Researcher: A leucine on a strand of the target, a universal stress protein from Lignipirellula cremea, meets both a strand and a helix of this 64-residue minibinder.

The target sequence is: MPGSAVLSPRLLLSNKMSFTSPDRVLVPVDFSEESIQAVDSALEVVQSPENIWVIHVLGSISSVEPGVVWQVIDDGVRIQHTEEALQQRLADPRYQGLHRHVVVGDPGHCIAEFAAEENMDLIMLPSHGRTGFNRLLLGSVAERVVRLAHCPVLVIRR

The starting binder is: QEPARLILPEGFILYILPPEPPPREELEGLSPEEIAEKILAINPSARRAARIVARLLRRRAAAQ

Backbone model:
Amino acid sequence: MPGSAVLSPRLLLSNKMSFTSPDRVLVPVDFSEESIQAVDSALEVVQSPENIWVIHVLGSISSVEPGVVWQVIDDGVRIQHTEEALQQRLADPRYQGLHRHVVVGDPGHCIAEFAAEENMDLIMLPSHGRTGFNRLLLGSVAERVVRLAHCPVLVIRR
Amino acid sequence: QEPARLILPEGFILYILPPEPPPREELEGLSPEEIAEKILAINPSARRAARIVARLLRRRAAAQ
Repeated sequence: MPGSAVLSPRLLLSNKMSFTSPDRVLVPVDFSEESIQAVDSALEVVQSPENIWVIHVLGSISSVEPGVVWQVIDDGVRIQHTEEALQQRLADPRYQGLHRHVVVGDPGHCIAEFAAEENMDLIMLPSHGRTGFNRLLLGSVAERVVRLAHCPVLVIRR
Repeated sequence: QEPARLILPEGFILYILPPEPPPREELEGLSPEEIAEKILAINPSARRAARIVARLLRRRAAAQ
């Protein structure tokens, strides 16, 4: 039997279709409880934590006076520290397998660009608006993401 | 191009770029499946997003 130690081409294609088309959901976090709740909402609806990408965008450090440059931890160190903070915040076993990314830049632009480059199917954002308002309010980052994103953007509560 | 803004059950809002001007619809009272069909009508390329939204709405409805 050809490929007796290897799956047949037809069986491999069937398995590839099962593995090559998983959902890809992006959840921006800023360490607020609302942003973590958005990760939990994404976990409710994906087949695996591996279907979730969490991104945090660190603000750029502005051009600096010499004293500020000498005291500033470079972006690599800032990224590493933030990655460690994300890992700790998402240490519960239910988060095992999710993707974590920290980048430096403008939050709205970075989130939309990441979603496009990584072929996200959906961006999930928390609502930071007050419950007592008669209208839903978008924060400035969320409004920018909505304008820039190529994929659907879902604003959720709780 | 301006995204369509769909007001969903549970206070969710979906923003989705349509190939044509967005419809003005309020989707309260629709089942998750009916909502998914409307998302696909707006943008057929958003099939995965429509499924994800429907799953979330079903889970939230079951929790009520």

How do they fit together?

Modeller: That leucine is target L154. The binder's second strand pairs with the strand carrying it, while the binder's second helix lies across target D23, V45 and L122. All structures and outcomes here come from computation, with no laboratory measurement behind them. Each step is compared with the incumbent, the best design so far.

Researcher: What happens with the binder edits K38R, L40V and R59D?

Modeller: Predicted binding is stronger, and this becomes the incumbent. Binder positions 38 and 40, in the first helix, have no stable target contact before or after. In the second helix, R59 rests against target E44 and hydrogen-bonds to its backbone, whereas D59 hardly reaches it. Elsewhere, binder F12 picks up target L154 and binder L17 meets target H150, but no single edit can take the credit.

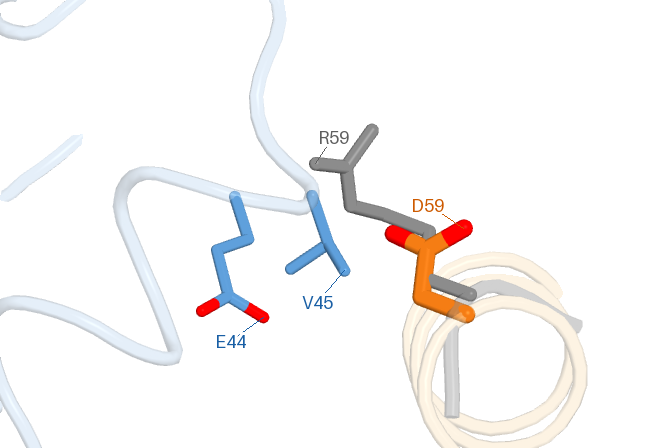
R59D is shown near target E44 and V45, with the old side chain gray, the new one orange and target residues blue. Here and below, any dashes link polar atoms that lie close in one sampled model; the text follows the consensus of the predictions, so the two can differ.

Researcher: And I13E with R55K?

Modeller: The pair comes out behind in the prediction and is dropped. E13 keeps the strand's backbone hydrogen bond to target V155 and adds contact with target L136. K55 still touches target V45 but loses arginine's hydrogen bond to its backbone. Either that loss or a charge beside leucine could be responsible.

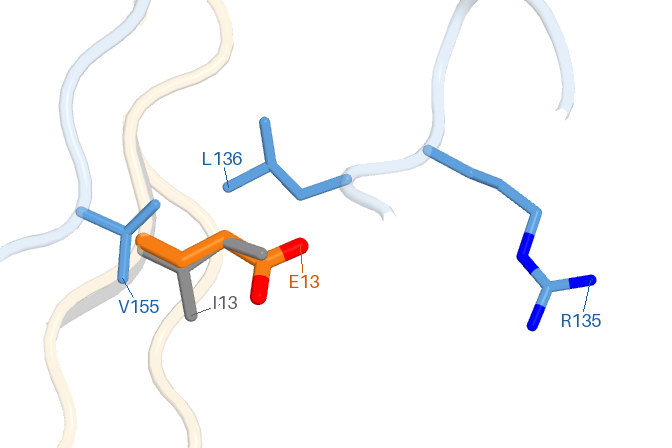
I13E is shown with target R135, L136 and V155.

Researcher: What does P19G do?

Modeller: Predicted affinity increases, so G19 is carried forward. Neither residue at this loop position holds on to the target, and the recently gained contacts of binder F12 and L17 disappear. A more flexible loop might help, but the contacts don't explain the gain.

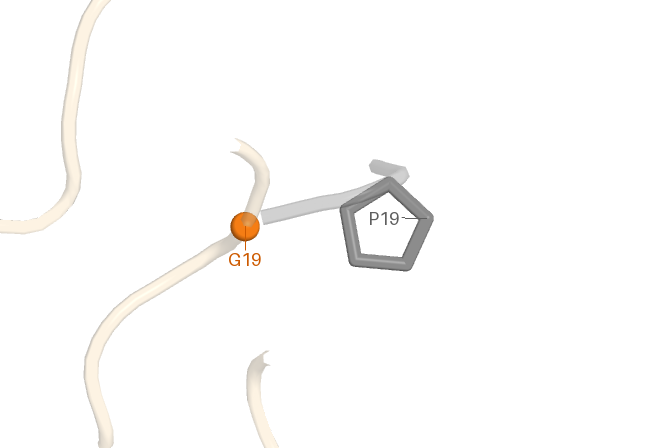
P19G is shown with the old binder laid onto the new pose and no target residue near enough to draw.

Researcher: How about R48Q and I52F?

Modeller: They are predicted to be tolerated, with no clear change, so the incumbent stays. On the helix, Q48 replaces a salt bridge to target D23 with a hydrogen bond. F52 leaves D23, keeps target L122 and reaches a hydrophobic patch including target V25, V45 and M124. The extra packing may offset the lost charge pair, or both edits may matter little.

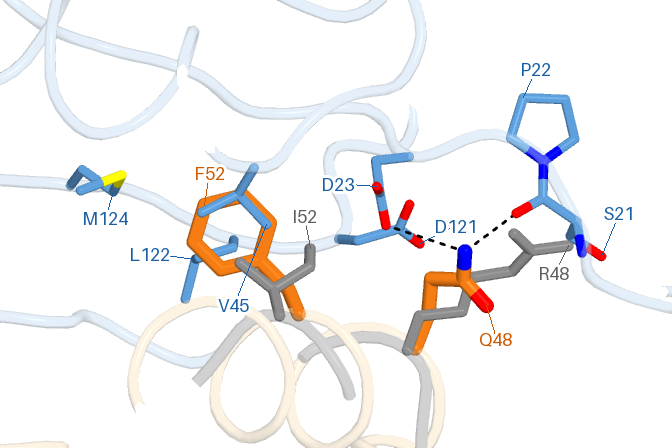
I52F and R48Q are shown with target S21, P22, D23, V45, D121, L122 and M124.

Researcher: What comes of I13L, Y15F and V40L?

Modeller: Predicted binding is weaker, and none is kept. Both strand positions retain their backbone hydrogen bonds, L13 adds target L136 and F15 adds target L138, while position 40 stays out of contact. The added hydrophobic contacts don't account for the decline; losing tyrosine's hydroxyl or isoleucine's preference for strands might.

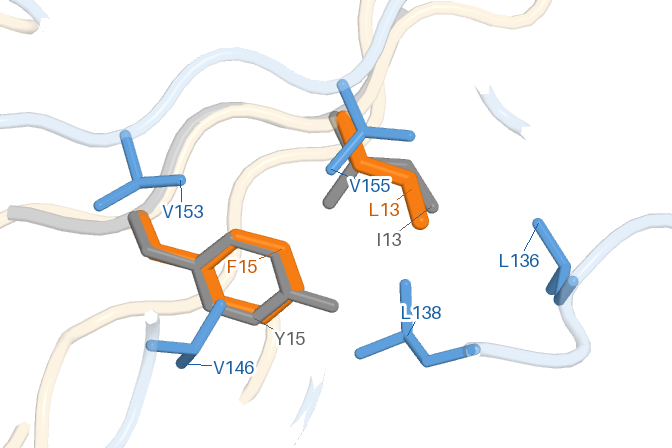
Y15F and I13L are shown with target L136, L138, V146, V153 and V155.

Researcher: And L8F on its own?

Modeller: It is predicted to be severely damaging and is discarded. L8, in the binder's first strand, only grazes target L154, and F8 has no lasting target contact. So small an interface change suggests that the ring may disturb the binder's own packing.

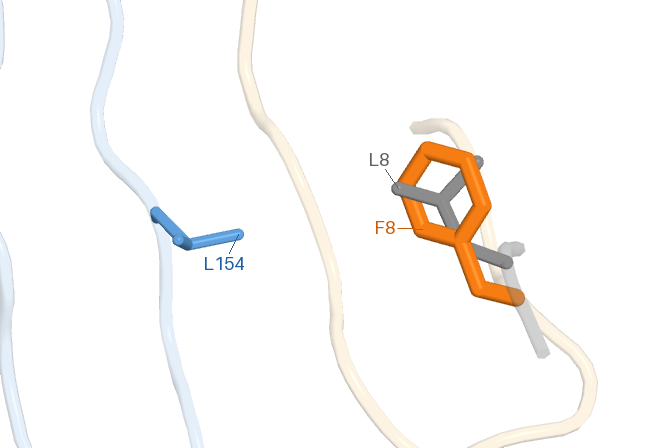
L8F is shown with target L154.

Researcher: What about F12M?

Modeller: Predicted affinity is essentially unchanged, and F12 stays. On the pairing strand, phenylalanine lies against target I156 and R157, while methionine lies against target L154 and I156. Either hydrophobic side chain seems able to cover I156.

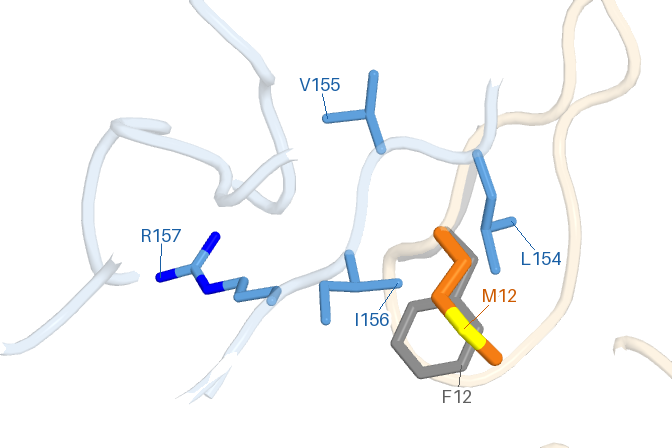
F12M is shown with target L154, V155, I156 and R157.

Researcher: How does L14K fare?

Modeller: It falls far behind in the prediction and is rejected. L14 sits on the pairing strand against target L154, whereas the lysine variant cannot be placed reliably. Burying a charge at this hydrophobic contact is probably costly.

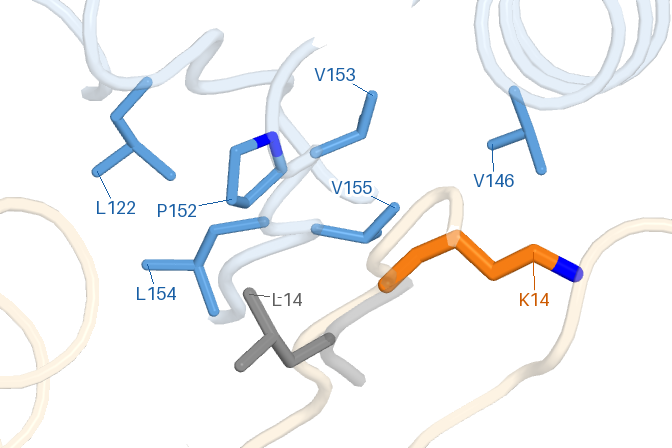
L14K is shown, with the variant laid onto the earlier design's pose, beside target L122, V146, P152, V153, L154 and V155.

Researcher: What follows from I13Y and I52R?

Modeller: Predicted binding is much weaker, so the incumbent holds. I13 pairs with target V155 through its backbone, and I52 touches target D23 and L122. The variant's position is too uncertain to assign new contacts. Arginine may suit the hydrophobic surface around L122 poorly, but this step cannot separate the edits.

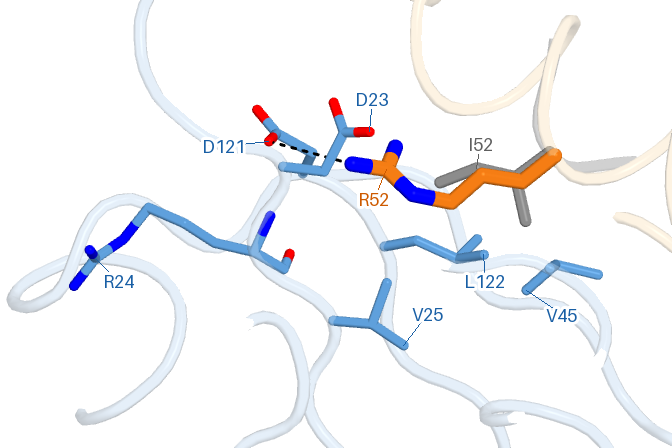
I52R is shown with target D23, R24, V25, V45, D121 and L122.

Researcher: And P3L?

Modeller: Predicted affinity decreases, and P3 remains. This loop proline just brushes target V146, while leucine packs against it, so the contacts don't explain the loss. Proline's rigidity may be useful here.

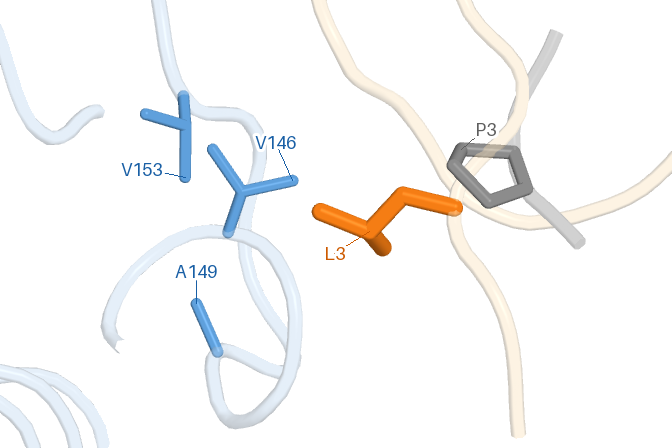
P3L is shown with target V146, A149 and V153.

Researcher: What about I13R together with R48W?

Modeller: The combination is predicted to be highly damaging and is set aside. In the incumbent, I13 pairs with target V155, while R48 hydrogen-bonds to target S21 and forms a salt bridge with target D23. No dependable arrangement emerges for the variant. Bulky, uncharged tryptophan plausibly fits that polar patch badly, though R13 may contribute.

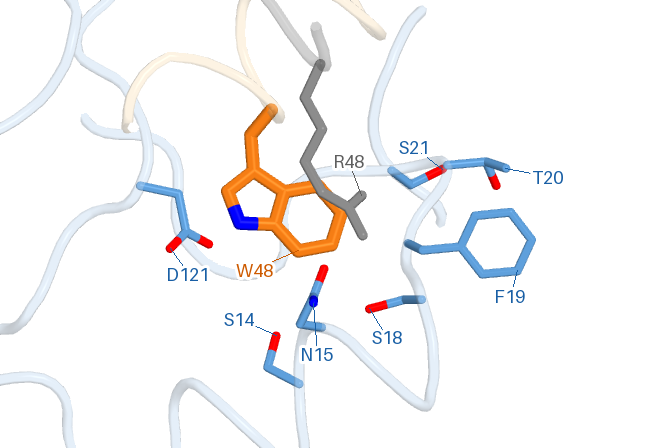
R48W is shown with target S14, N15, S18, F19, T20, S21 and D121.

Researcher: How do E10K, L14A and R60Y do?

Modeller: They come out far behind in the prediction, leaving the incumbent in place. Loop position 10 skims target R157 with either charge. A14 gives up most of leucine's contact with target L154, and Y60 loses the helix's hydrogen bond to target S41 and salt bridge to target E44. Either loss could matter.

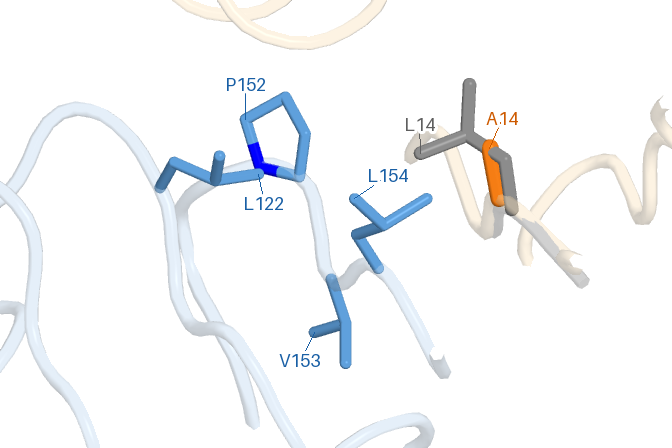
L14A is shown with target L122, P152, V153 and L154.

Researcher: And P3K with A49H?

Modeller: Predicted affinity decreases sharply, and neither is kept. K3 gains hydrogen bonds to the backbone of target V146 and A149. H49 keeps alanine's contacts with target L122 and P152 and bonds to the backbone of target D121, but binder V53 loses target L154. The larger side chain may displace the helix, although removing P3 is already unfavorable in P3L.

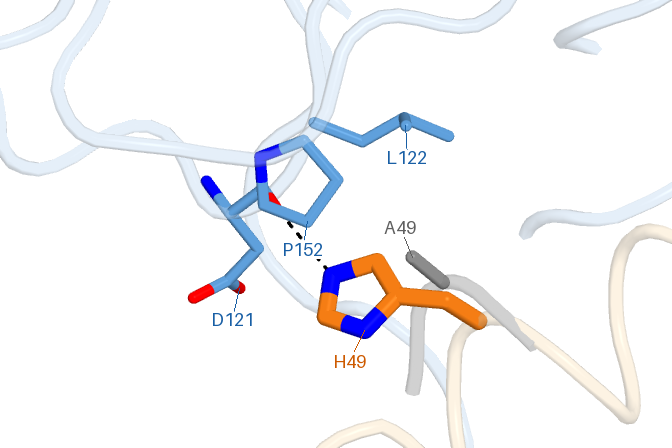
A49H is shown with target D121, L122 and P152.

Researcher: What do R55I and D59N give?

Modeller: They are predicted to be advantageous, and both enter the incumbent. I55 packs against target V45 as arginine does, and binder I52 now reaches V45 too. N59 hydrogen-bonds to the backbone of target E44, which D59 scarcely touches. A hydrophobic partner for valine and one less negative charge near glutamate are both plausible reasons.

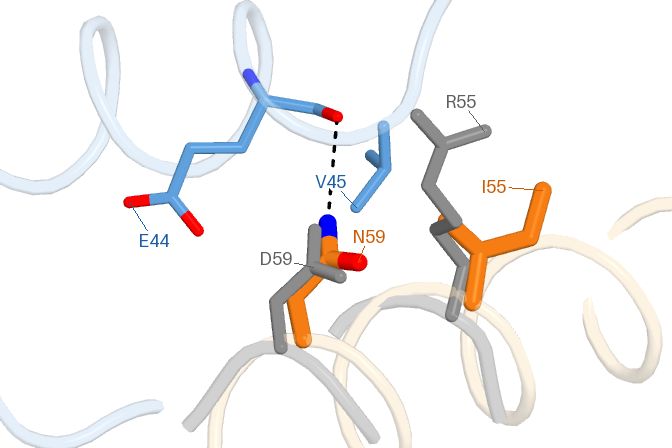
R55I and D59N are shown with target E44 and V45.

Researcher: How about L14M, A49L and I55M?

Modeller: Predicted binding is far weaker, so all are dropped. In the incumbent, L14 meets target L154, A49 meets target L122 and P152, and I55 meets target V45. The variant has no trustworthy placement for comparison. Since every replacement is hydrophobic, size or shape is the likelier problem, perhaps crowding at position 49.

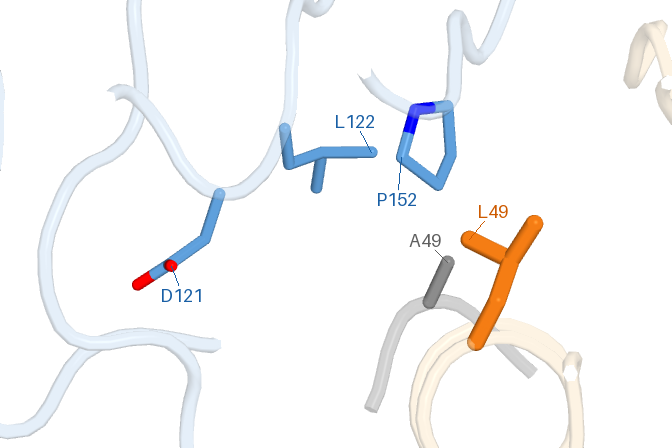
A49L is shown with target D121, L122 and P152.

Researcher: And L14F with V53A?

Modeller: This step comes out behind in the prediction and is not adopted. F14 keeps target L154 and adds target P152, but A53 largely loses valine's contact with L154. The ring may fail to replace the helix's packing, or may itself fit less well.

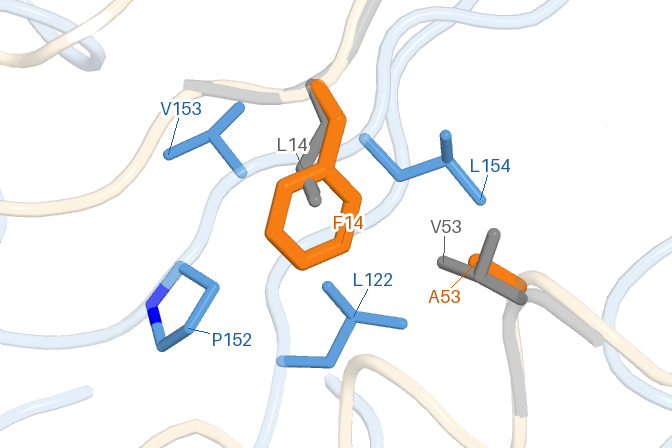
L14F and V53A are shown with target L122, P152, V153 and L154.

Researcher: Which design is best overall?

Modeller: The one carrying P19G, K38R, L40V, R55I and R59N relative to the start. Its predicted binding is much stronger than the starting binder's, and its interface is modelled with confidence.

Its sequence is: QEPARLILPEGFILYILPGEPPPREELEGLSPEEIAERIVAINPSARRAARIVAILLRNRAAAQ

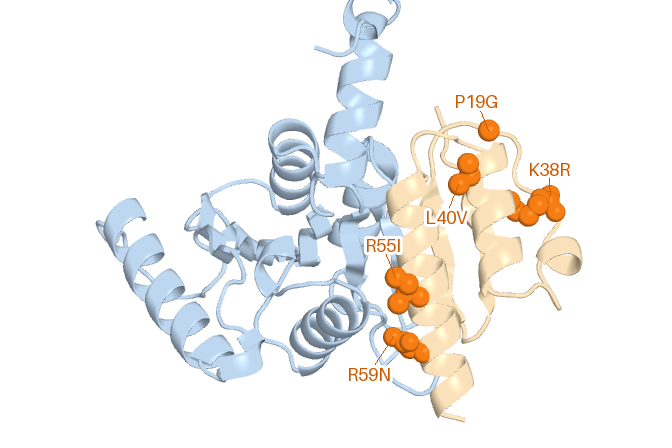
The whole final complex is shown with the target pale blue, the binder pale orange and side chains differing from the start as orange spheres.

Researcher: What does this target want from a binder?

Modeller: The predictions favor a strand whose I13 and Y15 pair with the backbone of target V155 and V153, with phenylalanine or methionine at binder position 12 covering target I156. Binder L14 and V53 share target L154, and a small A49 sits against target L122 and P152.

Along the helix, they favor hydrophobic I52 and I55 at target V45, flanked by polar contacts: binder R48 and R51 at target D23, and binder N59 and R60 at target E44. Away from the main contacts, they prefer binder P3, L8 and G19.

They argue most directly against lysine at binder position 14, phenylalanine at 8 and leucine at 3. Replacing I13, enlarging A49, losing R60, or introducing W48 or R52 also looks unfavorable, though only from combined edits. Extra contacts alone do not ensure stronger predicted binding.